The site on this minor tail protein from Papyrusvirus poses a problem of mixed chemistry. A short helix and the loop after it present leucine, methionine and valine, while the neighbouring strands and loops carry aromatic rings, backbone polar groups and charges of both signs. A binder has to cover the greasy surface without leaving the polar groups around it buried and unpaired.

Target sequence: MPKRRVTTAKQRAASKRNLEKARKAKRKGMPEGKMVTRYRHLPEAYGKDVDKTGVFRPNGSNKIHLTNKAKGSLARMLVVGDAATFAVRVNRHKLRKDPTPLSDKGEKWSWVRPKDLAGVKIRRAR

Starting design, a helical minibinder of 84 residues: MSIRKVLKIIKKDLKKFKKEFKKANKGKKVTDFPRVDILNDFLDFYLEQNGGSKNAKEVTKILGKELKKSPALLETFIDDFVDV

The two are predicted to dock like this:
Amino acid sequence: MPKRRVTTAKQRAASKRNLEKARKAKRKGMPEGKMVTRYRHLPEAYGKDVDKTGVFRPNGSNKIHLTNKAKGSLARMLVVGDAATFAVRVNRHKLRKDPTPLSDKGEKWSWVRPKDLAGVKIRRAR
Amino acid sequence: MSIRKVLKIIKKDLKKFKKEFKKANKGKKVTDFPRVDILNDFLDFYLEQNGGSKNAKEVTKILGKELKKSPALLETFIDDFVDV
């Protein structure tokens, strides 16, 4: 028998926690953030490291670059050989604007700090 | 010419360059190199592989400009060199 998707006590507790987060954000003058999905494309060897560690390793910078594209990313075209694509759910307020290549209008780039992904599940997308 | 077309055009030479770079720099961490210097080395390699043609010069000009402007793409360009 599947557990009812209506887990009322758990859903009420989660809703209450979410409301408290919104109140705290409003009190600090920070607008309530929307969660969005962003992607990171890596060589498969790095992908296996992410599977083991659960984190993206910063490569000499304090920035983790993310794209809005799951498919057709310029980053994926730059990977020679097998590529791994990961998805993360992040608060829009954590995303900092990254410059977009001038000749490509369809892909939006952002960066976050590694600490902004603390506790965020990094899952393979594909 | 778009960056997407450039990336398709360079793919074979990029694969060769990355392989040779890793072999020549075995045991070194790519993150210890200036990333722009590695990009410029690839641009020089590409010109040599393609006889310094007008088309090859245009490709390197576009690639260099776009990657130098995009920290995300420059980082991705370099990530393939790193052993984990």

All structures and outcomes here are computed rather than measured, and reflect how a structure prediction model rates each variant's interface. Each round makes one change to the current lead, which at first is the starting design.

## Round 1: Ile3 to Trp

Changing Ile3 to Trp, in the binder's first helix, is predicted to be strongly deleterious. Either side chain rests against target Leu74, but with Trp the binder loses contacts elsewhere, at target Leu78, Leu102 and Ser103. The large ring may disturb how the whole binder sits.

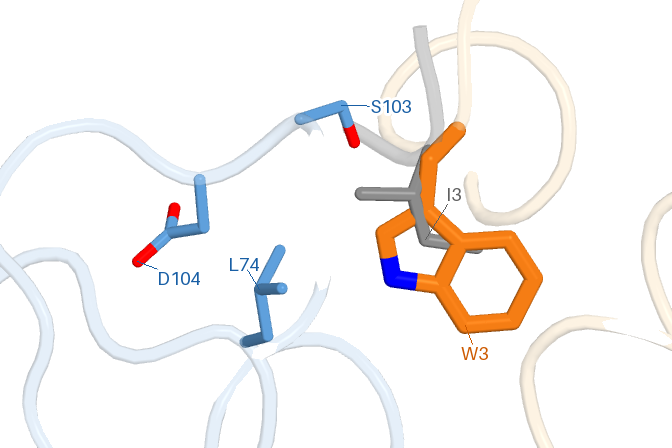
Ile3 to Trp, with the old side chain in gray, the new one in orange, and target Leu74, Ser103 and Asp104 in blue. Throughout, dashed lines are the polar contacts of just the one model drawn; some don't hold up in repeat predictions, and the text doesn't count them.

## Round 2: Ser70 to Trp

With Ser70 to Trp, in the loop before the fourth helix, the design is less likely to bind, by the model. Ser only grazes target Pro99 and Pro101, whereas Trp lies against both and Thr100. However, other binder residues let go of target Leu102, Ser103 and Tyr46, so the local gain seems to cost fit elsewhere.

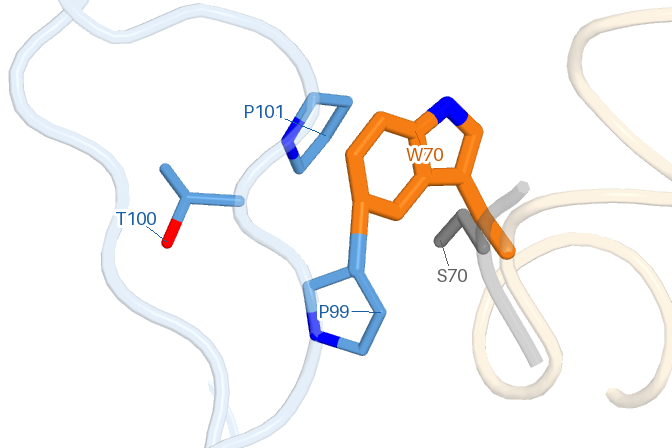
Ser70 to Trp, beside target Pro99, Thr100 and Pro101.

## Round 3: Glu75 to Asp

Glu75 to Asp, in the fourth helix, is predicted to be beneficial, and this variant becomes the current lead. Both acids form a salt bridge with target Arg40 and lean on target His65, so the contacts alone do not explain the gain. One possibility is that Asp, a methylene shorter, gives up less freedom in holding the same partners.

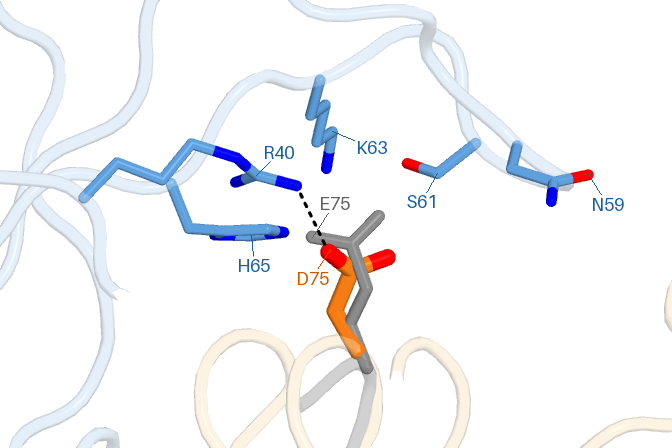
Glu75 to Asp, with target Arg40, Asn59 and His65 nearby.

## Round 4: Ile3 to Arg

The model finds the binder far less likely to bind after Ile3 to Arg. In the current lead, Ile touches target Leu74 and Ser103; Arg finds no stable partner, and the binder docks differently. Taken with the Trp result, this suggests that the position needs a hydrophobic side chain of modest size.

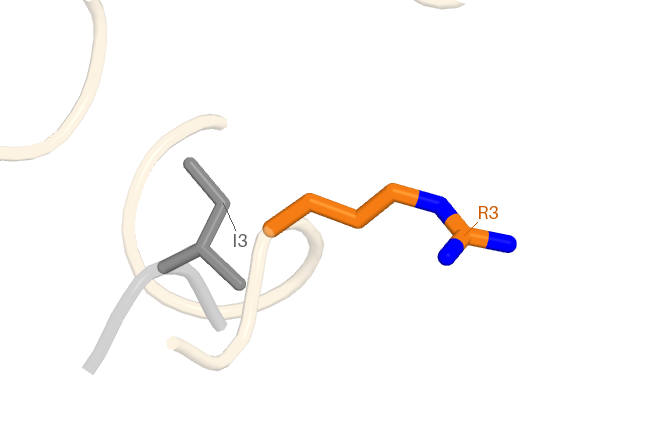
Ile3 to Arg, with the old binder laid onto the new pose and no target residue near enough to draw.

## Round 5: Ala72 to His

Ala72 to His, in the fourth helix, is predicted to be highly deleterious. The Ala methyl sits against target His65 and Trp109. His keeps these neighbours, reaches target Asp98 and hydrogen-bonds to the backbone of target Pro99, but binder Leu7 comes away from target Leu74. There is probably too little room for a ring unless the binder shifts.

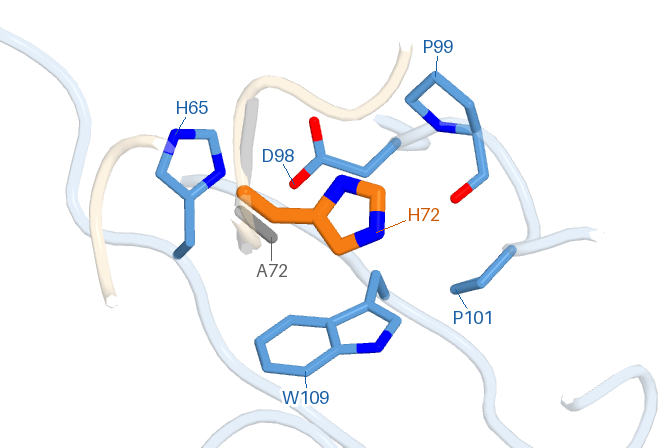
Ala72 to His, among target His65, Asp98, Pro99 and Trp109.

## Round 6: Val84 to Glu

At the binder's C-terminus, Val84 to Glu makes binding less likely in the model. Val covers target Ala45, Tyr46 and Asp49, while Glu retains only Ala45. A carboxylate is plausibly a poor substitute beside an aromatic ring and another acid.

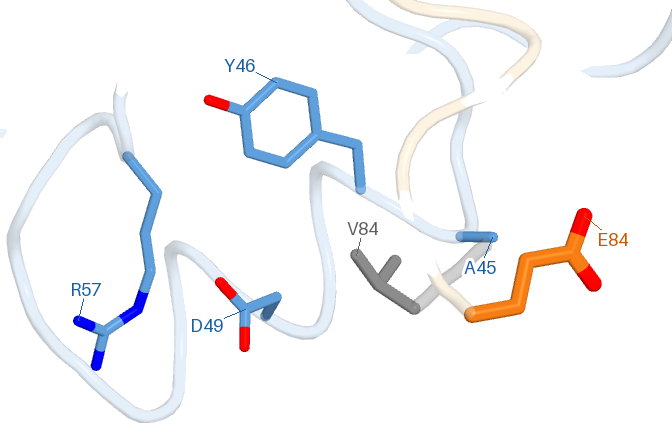
Val84 to Glu, near target Ala45, Tyr46, Asp49 and Arg57.

## Round 7: Arg4 to Glu

Reversing a charge in the first helix, Arg4 to Glu, is predicted to be strongly deleterious. Arg forms a salt bridge with target Asp104 and a hydrogen bond to the backbone of target Gly72. Glu loses both, though it still lies along target Leu74 and Met77. Those polar links appear to outweigh any repulsion between Arg and nearby target Lys69.

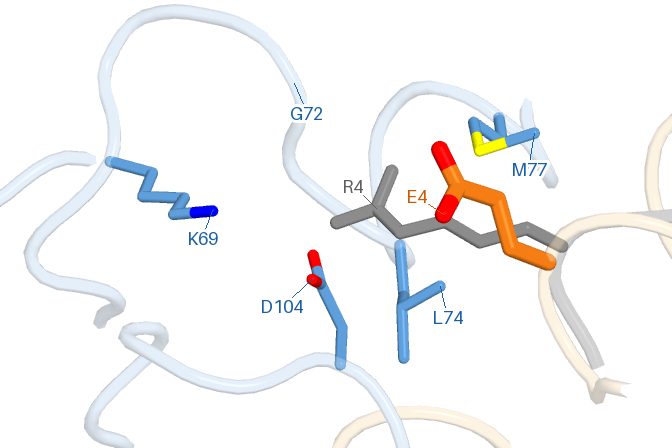
Arg4 to Glu, with target Lys69, Gly72, Leu74, Met77 and Asp104.

## Round 8: Asp80 to Asn

After Asp80 to Asn, in the fourth helix, the design is more likely to bind, by the model, and the change joins Asp75 in the current lead. Asp hydrogen-bonds to the backbone of target Val80; Asn keeps that bond and adds one to the backbone of target Leu78. An amide can donate as well as accept hydrogen bonds, which may suit this stretch of main chain. The gain comes even though binder Lys11 loses its bond to the backbone of target Met77.

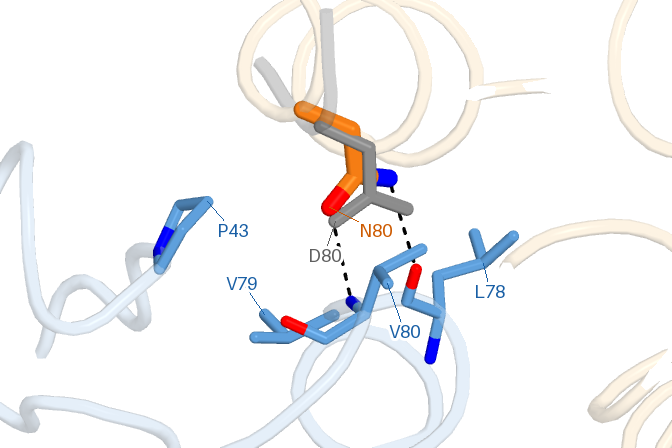
Asp80 to Asn, alongside target Leu78, Val79 and Val80.

## Round 9: Thr60 to Ala

Thr60 to Ala, in the third helix, is predicted to be neutral and is not carried forward. Neither residue makes lasting contact with the target, which probably accounts for the result.

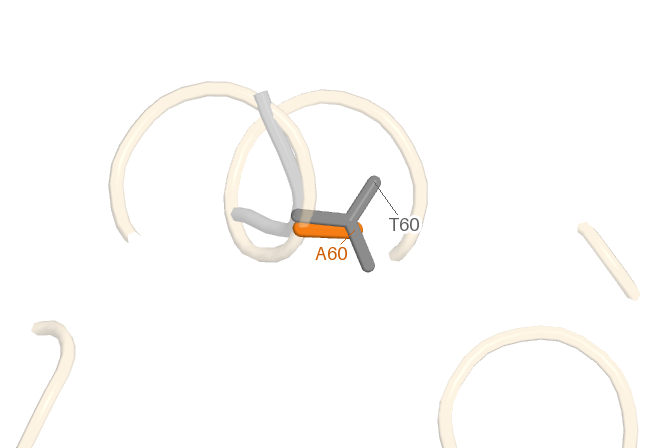
Thr60 to Ala, with no target residue close enough to draw.

## Round 10: Pro71 to Asp

By the model, Pro71 to Asp leaves the design about as likely to bind, so the current lead stands. Here at the start of the fourth helix, contact with target Pro99 gives way to a salt bridge with target Lys63, and binder Val30 meets target Asn59. The trade may be even because exposed salt bridges compete with water.

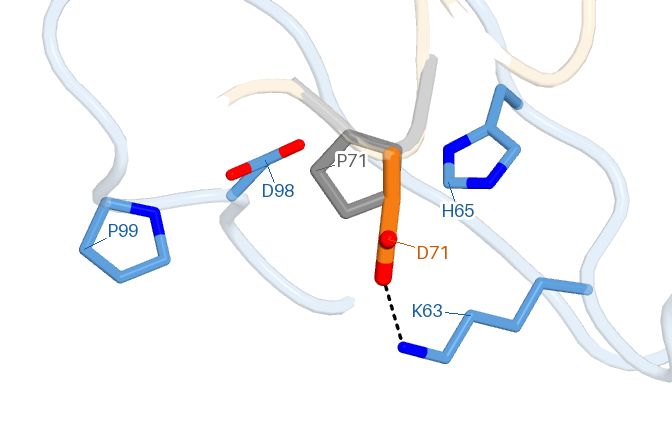
Pro71 to Asp, near target Lys63, His65, Asp98 and Pro99.

## Round 11: Leu73 to Tyr

The prediction for Leu73 to Tyr, in the fourth helix, is neutral, and Leu stays. Leu nestles against target Leu74, Leu78 and Pro101. Tyr keeps the leucines, reaches target Ala75, Thr100 and Trp109, and hydrogen-bonds to target Glu107. Meanwhile binder Ile3 leaves target Leu74 and binder Arg4 loses its bond to target Gly72, so gains on one helix may cancel losses on the other.

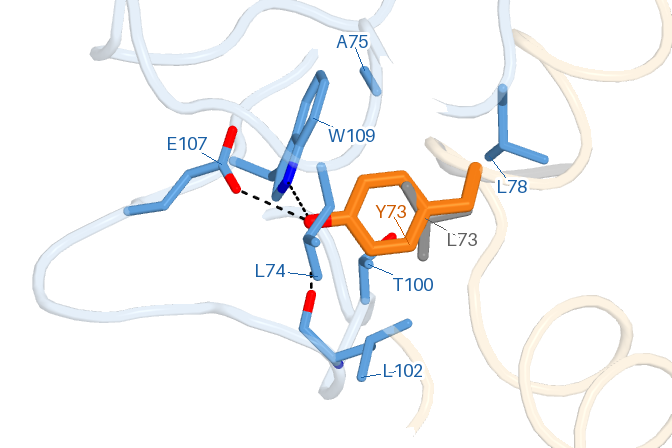
Leu73 to Tyr, among target Leu74, Leu78, Thr100, Glu107 and Trp109.

## Round 12: Thr76 to Lys

Thr76 to Lys, midway along the fourth helix, is predicted to be deleterious. Both residues contact target Ala75 and Leu78, but Lys brings a positive charge close to target Arg40. Repulsion and extra length in a nonpolar spot are likely causes.

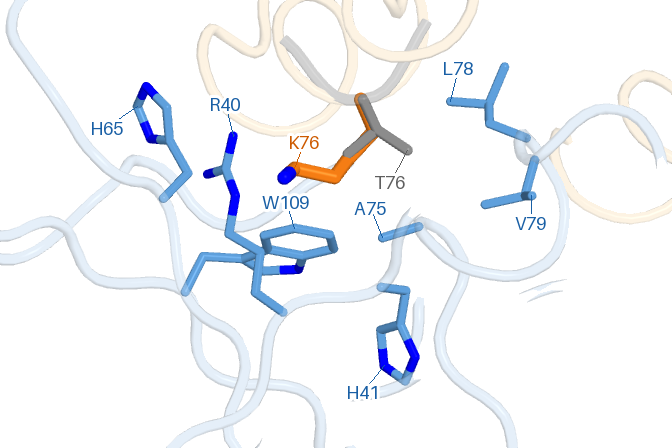
Thr76 to Lys, with target Arg40, Ala75 and Leu78.

## Round 13: Leu7 to Met

Binding is about equally likely in the model after Leu7 to Met, in the first helix, and the change is dropped. Met keeps Leu's contacts with target Met77 and Leu78 and adds target Leu74, while binder Phe77 slips off target Leu78. Either aliphatic chain seems able to cover this patch.

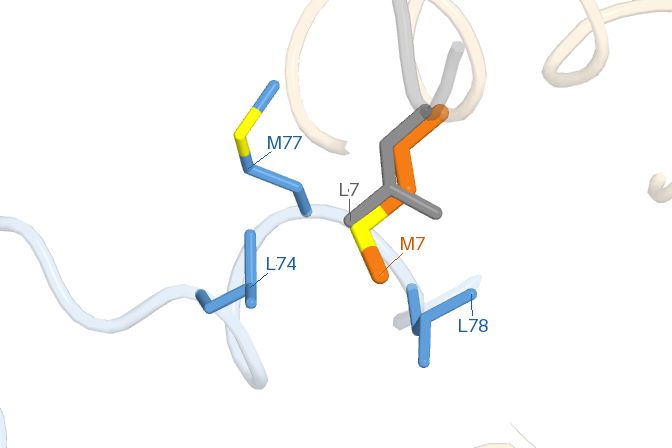
Leu7 to Met, against target Leu74, Met77 and Leu78.

## Round 14: Asp79 to Asn

Asp79 to Asn, in the fourth helix, comes out as neutral in the prediction, so Asp remains. The salt bridge with target Arg40 disappears, but contact with target Leu42 and Tyr46 and the hydrogen bond to target Asn59 survive. The charge may be dispensable because binder Asp75 also pairs with that arginine.

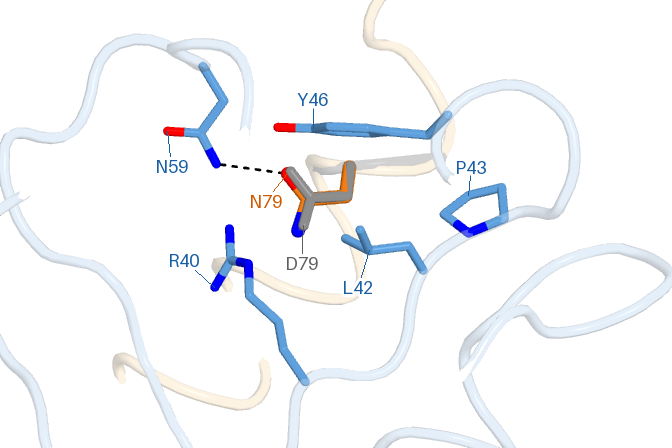
Asp79 to Asn, beside target Arg40, Leu42, Tyr46 and Asn59.

## Round 15: Lys18 to Trp

Changing Lys18 to Trp, in the first helix, is predicted to be neutral and leaves the current lead in place. Both side chains touch target Val80, and binder Leu14 gains contact with target Leu78. The ring finds no new partner, so its extra surface may go largely unused.

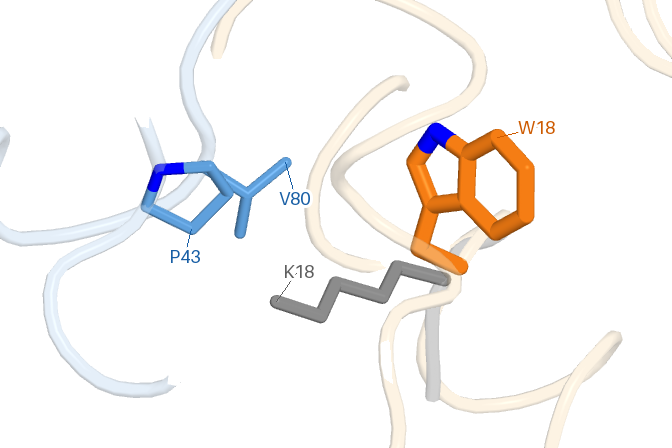
Lys18 to Trp, near target Pro43 and Val80.

## Round 16: Val82 to Met

The model rates Val82 to Met, in the binder's tail, as neither more nor less likely to bind, and Val is retained. Met holds the same target residues, Tyr46 and Asn59, and extends to Arg57. New contacts also appear at target Met77 and Pro101; why these additions bring no benefit is unclear.

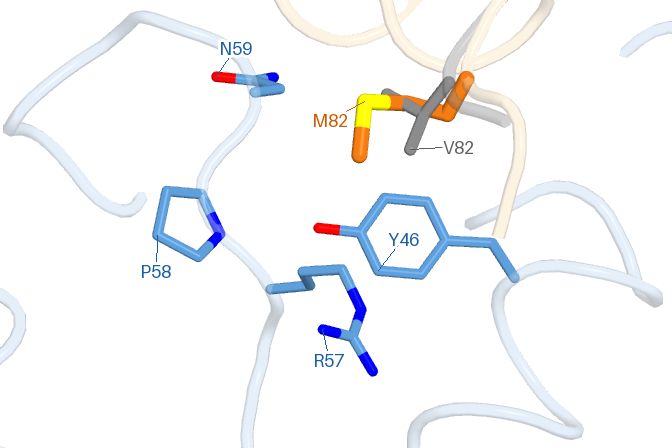
Val82 to Met, with target Tyr46, Arg57, Pro58 and Asn59.

## Round 17: Lys5 to Asp

Lys5 to Asp is predicted to be neutral and is not kept. Unlike its binder neighbour Arg4, this position has no steady partner on the target before or after, which is presumably why its charge can be reversed.

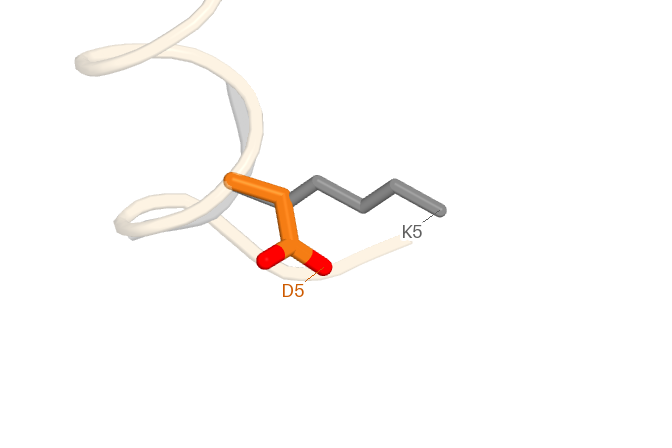
Lys5 to Asp, with no target residue within drawing range.

## Round 18: Thr76 to Ala

Thr76 to Ala makes the design more likely to bind, by the model, and enters the current lead alongside Asp75 and Asn80. Ala still contacts target Ala75 and Leu78. Elsewhere, binder Lys69 gains a hydrogen bond to the backbone of target Pro101, and binder Pro71 leaves target Pro99. Given the Lys result too, a small nonpolar residue may let the helix settle better, with no hydroxyl or charge to accommodate.

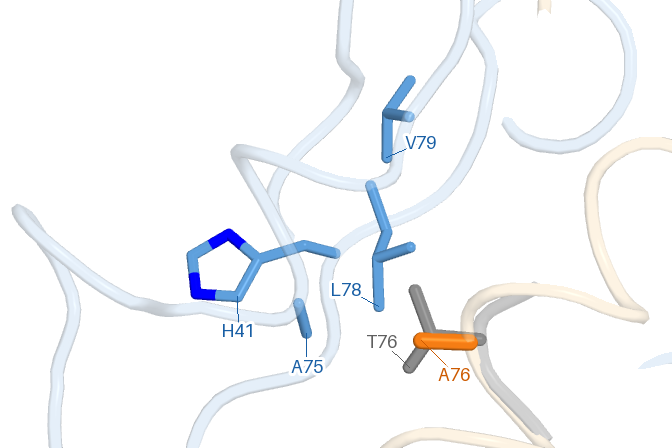
Thr76 to Ala, facing target His41, Ala75, Leu78 and Val79.

## Round 19: Lys18 to Tyr

For Lys18 to Tyr the predicted effect is neutral, and Lys stays. Tyr touches target Val80 just as Lys and Trp do, while binder Asn80 gains contact with target Val79 and binder Ala76 loses target Leu78. An aromatic ring again seems to offer no advantage here.

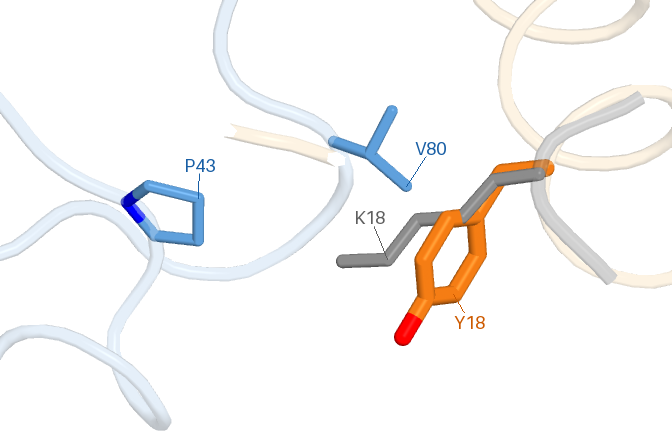
Lys18 to Tyr, near target Pro43 and Val80.

## What the target wants from a binder

The best design overall carries Glu75 to Asp, Thr76 to Ala and Asp80 to Asn. By the model, it is far more likely to bind than the starting design, and its interface is predicted with confidence.

Its sequence: MSIRKVLKIIKKDLKKFKKEFKKANKGKKVTDFPRVDILNDFLDFYLEQNGGSKNAKEVTKILGKELKKSPALLDAFIDNFVDV

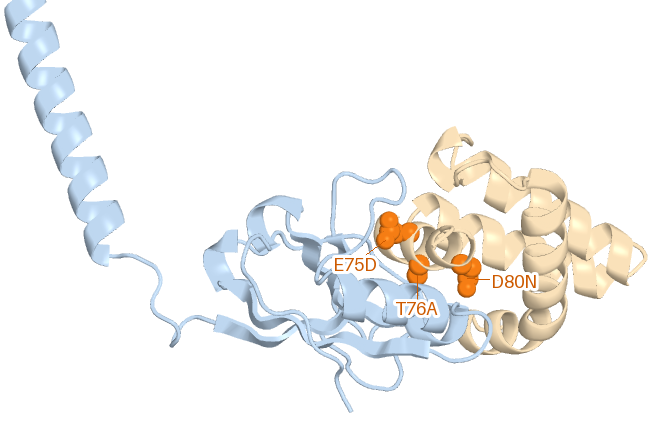
The whole final complex, with the target in pale blue, the binder in pale orange and the side chains that differ from the start as orange spheres.

The predictions favor a binder whose first and fourth helices cover the target's hydrophobic Leu74, Met77, Leu78 and Val80. On the binder's first helix, that means a compact hydrophobe such as Ile at position 3, Leu or Met at 7, and Arg at 4 to reach target Asp104 and the backbone of target Gly72.

On the fourth helix they favor short, well-matched side chains: Ala at 72 and 76, Asp at 75 for target Arg40, and Asn at 80 for the backbone of target Leu78 and Val80. Binder position 73 accepts Leu or Tyr, and 79 accepts Asp or Asn. In the tail, Val or Met at 82 and Val at 84 suit the surface around target Tyr46. Binder positions 5, 18, 60 and 71 tolerate the changes tried.

The predictions argue against bulky rings at binder positions 3, 70 and 72, positive charge at 3 or 76, and negative charge at 4 or 84. A larger side chain often adds local contacts without improving predicted binding, so each one is best judged by what happens across the whole interface.